# Designing a minibinder against an SRPBCC family protein

The target is an SRPBCC family protein.

Target sequence: MGKITITETIDAPVDAVFAYVDDYRNTTKYMKDLVKWKPTTNVTHGKGAQFESGMKAGPSTLTSTVDITTWTENRTIGWKSIAGFKQTGKWSFKALGGETEATFDMEYEFGGGIAGRMLGRAAEPIVRSNLQQSVRNLKTQTEKLKGKSGAKAPAKKTASRSRS

Starting binder: GVFLFDDEEDAPIFLHFMVEAIRNPDDGEEFIGDVEDEAEDTDDEEDAEALKKILSILKALRKIIHNN

Predicted starting complex, target first:
Amino acid sequence: MGKITITETIDAPVDAVFAYVDDYRNTTKYMKDLVKWKPTTNVTHGKGAQFESGMKAGPSTLTSTVDITTWTENRTIGWKSIAGFKQTGKWSFKALGGETEATFDMEYEFGGGIAGRMLGRAAEPIVRSNLQQSVRNLKTQTEKLKGKSGAKAPAKKTASRSRS
Amino acid sequence: GVFLFDDEEDAPIFLHFMVEAIRNPDDGEEFIGDVEDEAEDTDDEEDAEALKKILSILKALRKIIHNN
Repeated sequence: MGKITITETIDAPVDAVFAYVDDYRNTTKYMKDLVKWKPTTNVTHGKGAQFESGMKAGPSTLTSTVDITTWTENRTIGWKSIAGFKQTGKWSFKALGGETEATFDMEYEFGGGIAGRMLGRAAEPIVRSNLQQSVRNLKTQTEKLKGKSGAKAPAKKTASRSRS
Repeated sequence: GVFLFDDEEDAPIFLHFMVEAIRNPDDGEEFIGDVEDEAEDTDDEEDAEALKKILSILKALRKIIHNN
């Protein structure tokens, strides 16, 4: 079983970062090599939402169906595969003043017993690189949207009654 | 025999990662050595057979990709 954790600090408020990730229409905009992420029902976010996932792997597309198993507003979105390639994932968000510490955890398992576990070890550098780029893309996209909103980032911990 | 992959549709994905594991020759030799070591250290006959099958595939790919 491969396990990867990526953490980045994003210069955007936690509610903005969470909302961006929670909107399924954004996932293919930042997840490297993800070409499909579509709801399978009319439930499009939150615990129990399900998505068809398509991830490019060379000339092939790895398909899975994932179920959102954990959802806590502004804190956590977690999922597990219920069909196709076995994987679980989780976004975790922590407010750091006006910034967000975003953590992406992924666990995955190739079939085939011990041989599959060895392949998972070989795949880890590639998967890690792709996830690192994906989290950096999220950082870029959410920081860009903050700038377009025209809202000022707080310089330090603030009381909303007093702006610069 | 036993399928190396639990699901036939997973075979292209596993092949992709096997190719990537050996694309860099130095990393590939290290990975092949790791698989050899695990196959030698494993007491379970089914596990050893599975590792030998993956090793055979990796060595064939190495020859195709690097002319070794």

All structures and outcomes here are computed predictions, unconfirmed by experiment.

1. The binder loop swap V2->D leaves predicted binding about the same. Neither valine nor aspartate keeps a lasting contact with the target, and the starting binder remains the parent sequence.

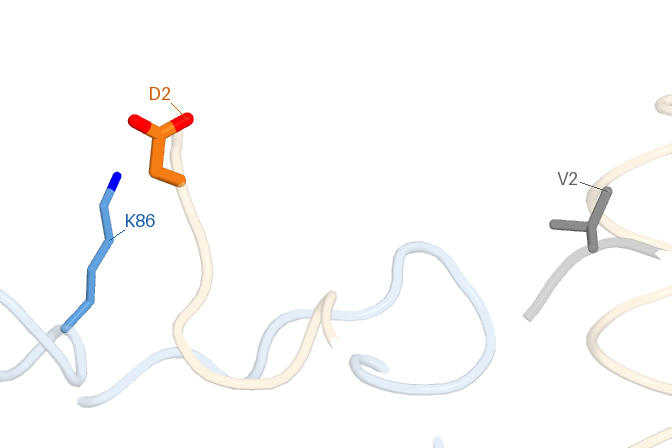
V2->D near target K86, with the old binder overlaid on the new pose, the old side chain gray, the new one orange and the target blue. Here and below, any dashes link polar atoms that lie close in one sampled model; the description keeps to bonds found in a majority of the models.

2. Together, L4->Y in the loop, F14->I in helix 1 and V35->A in helix 2 are predicted to weaken binding. In the parent, F14 rests against target F110 and L119, and V35 against target M118. Smaller side chains may cover this nonpolar surface poorly, but the variant cannot be placed reliably.

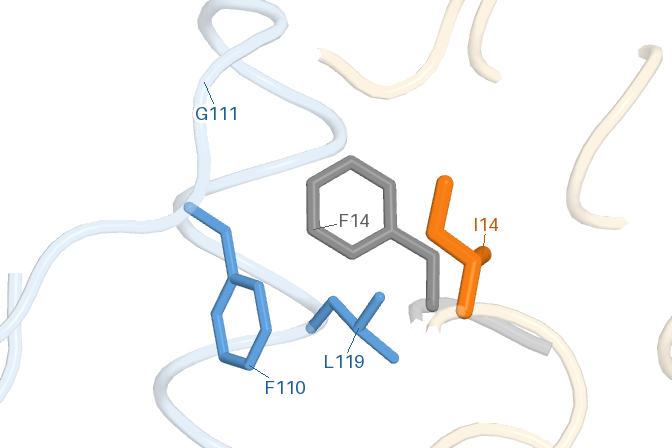
F14->I with target F110, G111 and L119.

3. D6->E scores about level with the parent sequence. This loop swap lengthens an acidic side chain, and neither form engages the target consistently.

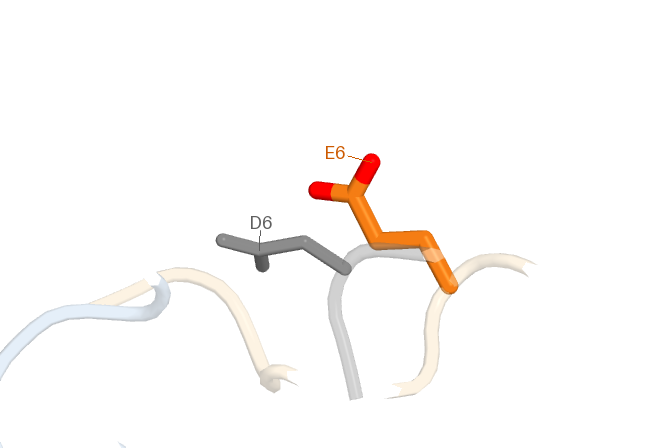
D6->E, with the old binder overlaid on the new pose and no target residue close enough to draw.

4. A21->V, in helix 1, is predicted to strengthen binding greatly. Alanine meets target A122, whereas valine reaches A123 too. The pose shifts, bringing binder F14 against target G116 and binder F31 against target L119. The added methyl groups probably fill space beside the target helix's small alanines. This variant becomes the parent sequence.

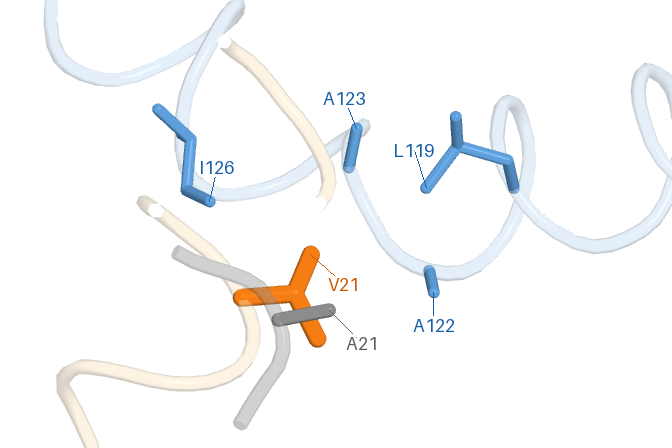
A21->V with target L119, A122, A123 and I126.

5. The calculation strongly disfavors F14->M and F17->E in helix 1 combined with D47->Q in helix 3. The parent's F17 lies among target F110, L119, A123 and V127, with F14 sharing that patch and D47 against target I114. No dependable pose emerges. Burying glutamate among nonpolar groups is a likely cost, though not tested alone.

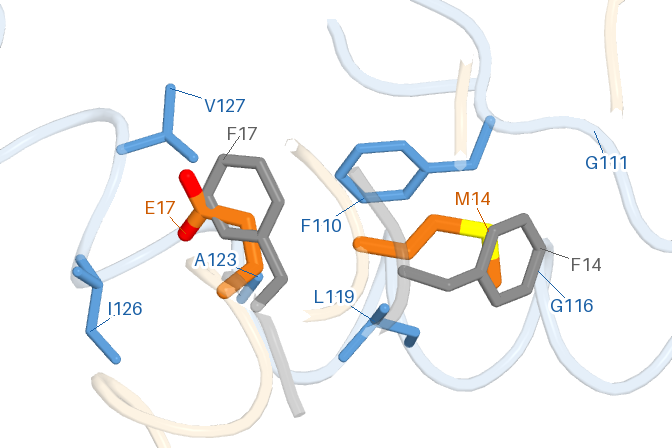
F17->E and F14->M with target F110, G116, L119, A123 and V127.

6. With F31->V in helix 2, the binder is predicted to bind more weakly. Phenylalanine spans target M118, L119 and A122, but valine keeps only A122. The shifted binder gains contacts with target M118, P125 and I126 elsewhere, while its V21 leaves target A123. These gains apparently cannot replace the ring's broad coverage.

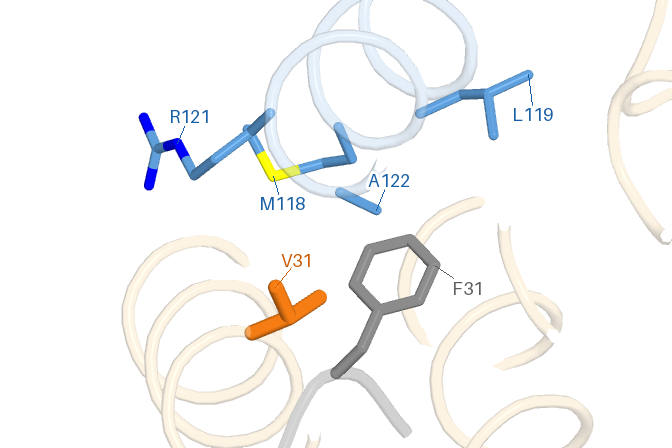
F31->V with target M118, L119, R121 and A122.

7. F31->Y, with K52->E and R62->K in helix 3, scores below the parent sequence. Tyrosine hydrogen-bonds to the backbone of target M118 and trades target L119 for R121. Binder F14, M18 and V21 lose contacts as the pose moves. Neither helix 3 position holds the target, so the hydroxyl may be responsible, but it is not isolated.

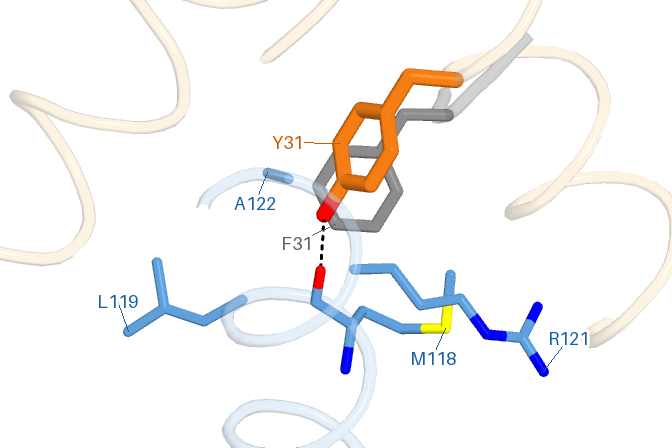
F31->Y with target M118, L119, R121 and A122.

8. V2->D, with P12->R and H16->Y in helix 1, is favored by the calculation. Tyrosine extends histidine's contact with target A57 to G58, while R12 only grazes the target and D2 stays free. In the adjusted pose, binder E9 hydrogen-bonds to target S60 and binder F17 reaches target A57. Better coverage of this strand and loop plausibly outweighs contacts lost by binder F14 and V21. All three swaps carry forward.

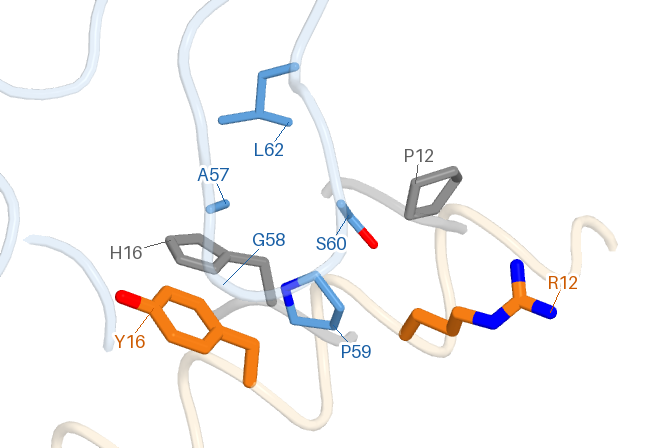
H16->Y and P12->R with target A57, G58, P59, S60 and L62.

9. I13->E, F31->W and L51->I, one in each helix, are expected to hurt badly. The parent's I13 lies on target S60 and L62, F31 on target M118, R121 and A122, and L51 on target I114 and M118. The variant's placement is uncertain, so charge beside a leucine and crowding by tryptophan are only possible explanations.

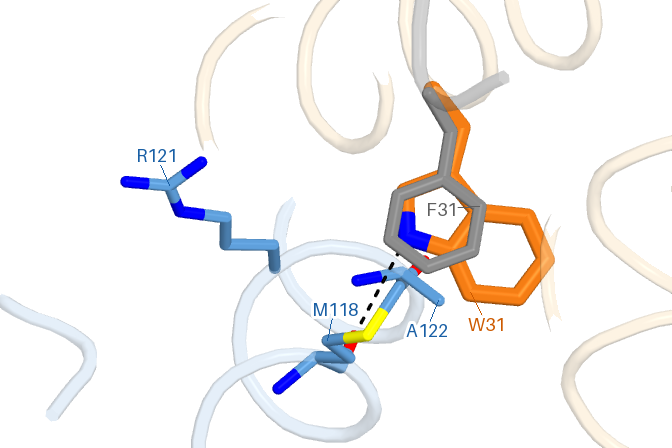
F31->W with target M118, R121 and A122.

10. E9->N and E20->W in helix 1, with E38->V in helix 2, score far below the parent sequence. Position 9 loses its hydrogen bond to target S60, and the shorter V38 keeps target M118 but loses I114. Tryptophan retains target I126 and adds N130, apparently without compensating. Removing three negative charges may also matter near the target's arginines.

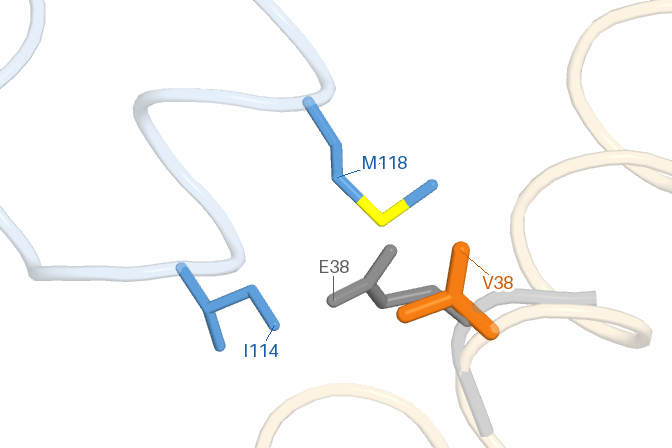
E38->V with target I114 and M118, the old binder overlaid on the new pose.

11. Combining the loop swap F5->H with Y16->N and F31->S is predicted to weaken binding sharply. The parent's three rings cover, respectively, target A115, target A57 and G58, and the target helix around M118. More polar, smaller replacements probably give up that packing, although no trustworthy pose is available to show it.

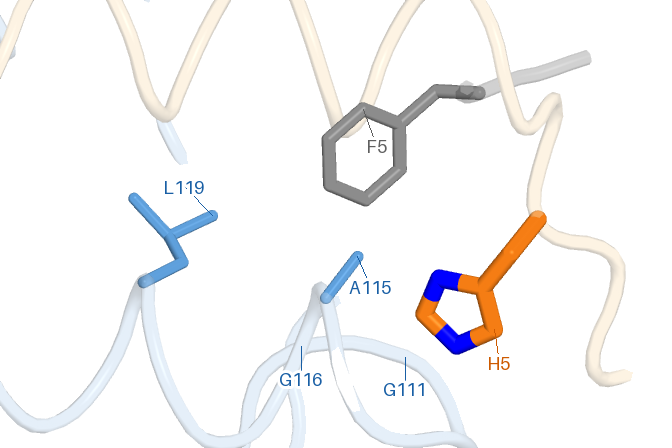
F5->H with target G111, A115, G116 and L119, the variant overlaid on the earlier pose.

12. The variant with F3->N and F5->L in the loop and A50->I in helix 3 is predicted to bind more tightly. Alanine only brushes target I114, whereas isoleucine sits against both I114 and A115. Neither new loop residue holds the target, so added nonpolar bulk at position 50 is a plausible, though unseparated, cause. All three swaps enter the parent sequence.

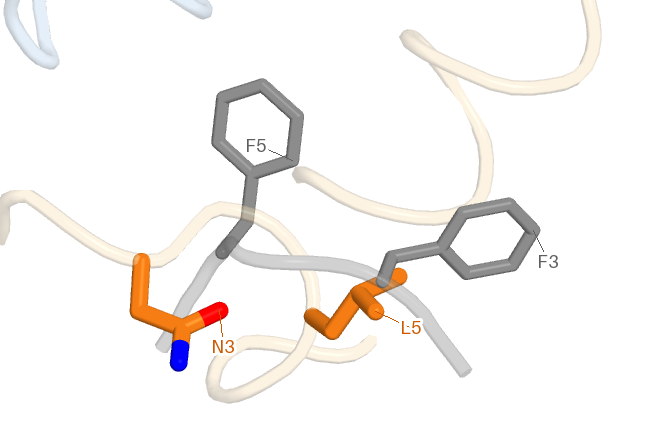
F5->L and F3->N, with the old binder overlaid on the new pose and no target residue close enough to draw.

13. E30->K, F31->Y and D34->A, all in helix 2, make little difference to predicted binding. Alanine gives up the salt bridge to target R121, tyrosine again hydrogen-bonds to the backbone of target M118, and position 30 stays off the interface. The gain and loss may cancel, or both may be small. The parent sequence is kept.

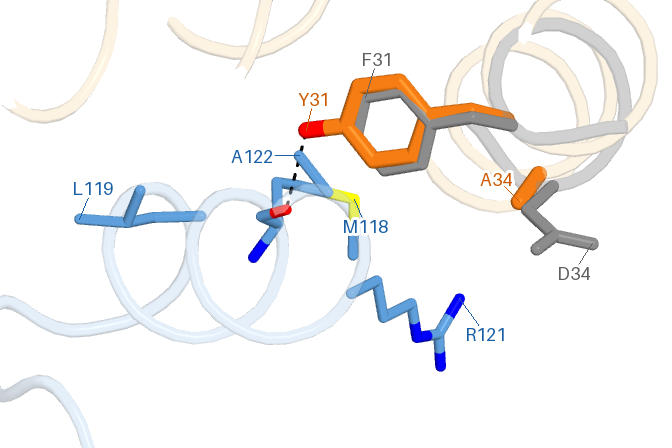
F31->Y and D34->A with target M118, L119, R121 and A122.

14. L4->P, E9->H and V21->T are strongly disfavored by the calculation. H9 and T21 form hydrogen bonds to the backbone of target T61 and A122, respectively. However, proline loses leucine's contact with target A115, and binder M18 leaves target L119. The new polar bonds seem a poor exchange for nonpolar packing.

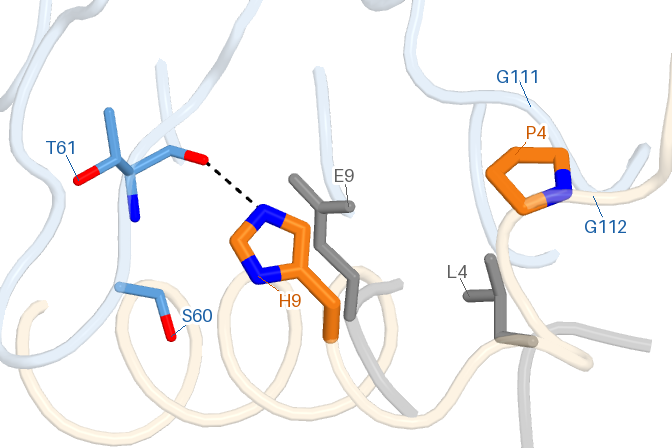
L4->P and E9->H with target S60, T61, G111 and G112, the old binder overlaid on the new pose.

15. Much weaker binding is predicted for L4->G and F31->I with the helix 3 swap I54->V. Glycine loses target A115, and I31 reaches target L119 but leaves M118 and R121. V54 merely skims target A115, where isoleucine covered A115 and M118. Binder I50 and L51 also lose contacts, suggesting that the smaller side chains loosen the fit around the target helix.

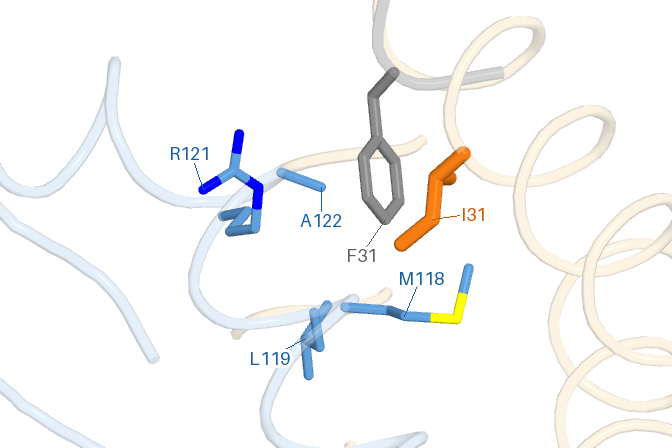
F31->I with target M118, L119, R121 and A122.

16. The helix 1 swaps F14->L, M18->Q and E20->R are expected to hurt considerably. L14 still meets target L119 and R20 still meets target I126, but glutamine loses methionine's contact with target L119. Thinner nonpolar cover there, or the charge reversal at position 20, could contribute.

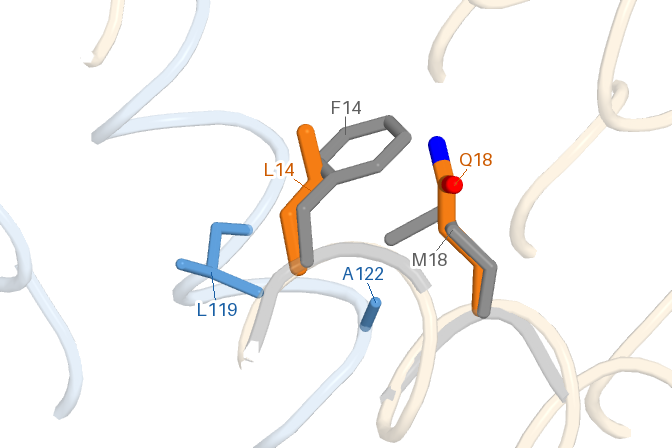
F14->L and M18->Q with target L119 and A122.

17. A variant carrying E20->A, I50->E and L51->E scores far below the parent sequence. The parent's I50 and L51 together cover target I114, A115 and M118, while E20 lies along target I126. The complex cannot be modelled with confidence, but two carboxylates would probably suit that hydrophobic patch poorly.

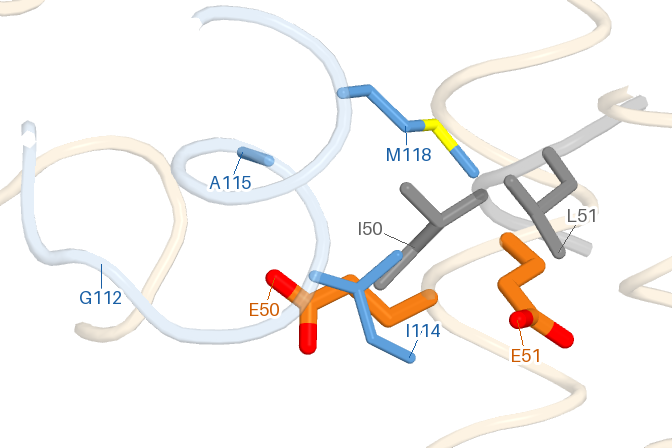
I50->E and L51->E with target G112, I114, A115 and M118.

18. I13->Q, F17->L and M18->L, all in helix 1, are predicted to weaken binding greatly. L17 keeps target F110 and L119 but loses A57, A123 and I126. Q13 retains only target L62, and L18 stays on target L119. The pose shifts, perhaps because leucine cannot bridge the target's strand and helix as phenylalanine does.

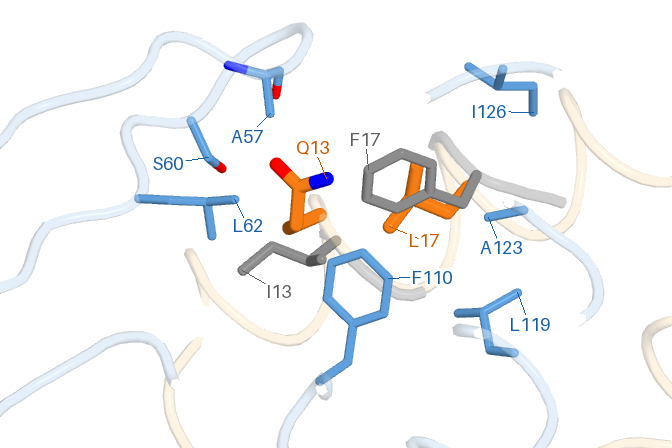
F17->L and I13->Q with target A57, S60, L62, F110, L119, A123 and I126.

19. L4->Y alone is neither favored nor disfavored to any clear degree. The loop residue exchanges target A115 for F110 and L119, apparently an even trade, and the parent sequence stands. This suggests that F14->I or V35->A accounts for the loss in variant 2, although the parent there is different.

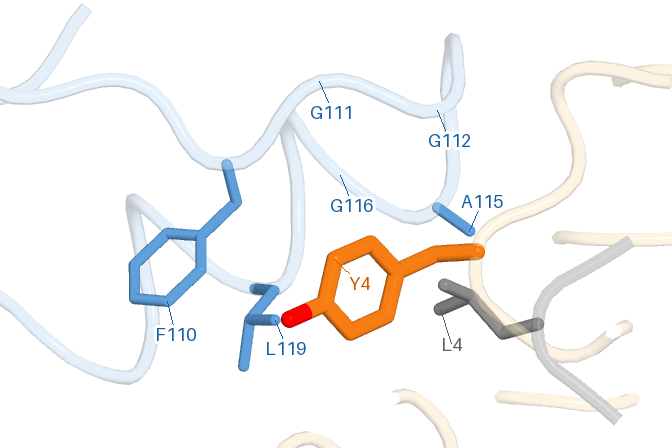
L4->Y with target F110, G111, G112, A115, G116 and L119.

The best design is variant 12, which carries V2->D, F3->N, F5->L, P12->R, H16->Y, A21->V and A50->I. It scores far above the starting binder, and its interface is predicted with confidence.

Final binder: GDNLLDDEEDARIFLYFMVEVIRNPDDGEEFIGDVEDEAEDTDDEEDAEILKKILSILKALRKIIHNN

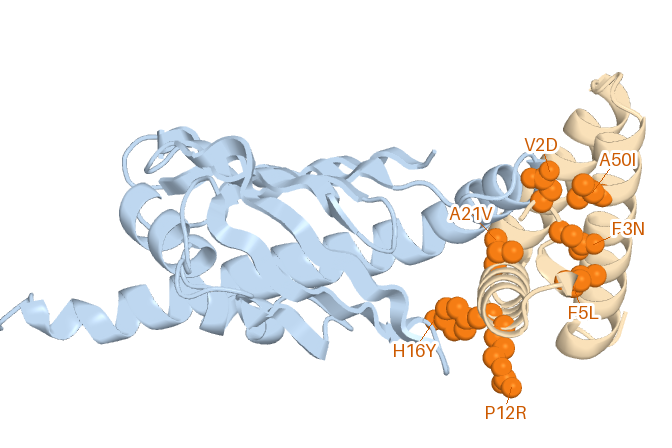
The final complex, with the target pale blue, the binder pale orange and side chains that differ from the start as orange spheres.

The predictions favor broad nonpolar coverage of the target's helical surface from I114 to I126. On binder helix 1, the clearest gain is valine at position 21, against target A122. F17 bridges to the target strand at A57, while binder F14 and M18 cover target L119. Binder I13 and Y16 extend the interface over target A57, G58, S60 and L62.

On helix 2, the calculation prefers phenylalanine to valine at position 31, against target M118 and A122, and tolerates tyrosine in one of two combinations. Acidic D34 and E38 pair with target R121 and R117, although the D34 bridge can be lost in one combination without net cost. On helix 3, the favored design sets bulky aliphatic I50, L51 and I54 against target I114, A115 and M118.

Apart from positions 21 and 31, these preferences rest on grouped swaps and are less certain. Binder loop positions 2, 4 and 6 tolerate the single swaps tried. The predictions argue against shrinking the central hydrophobic side chains, placing charge at binder positions 13, 17, 50 or 51, and trading nonpolar packing for hydrogen bonds.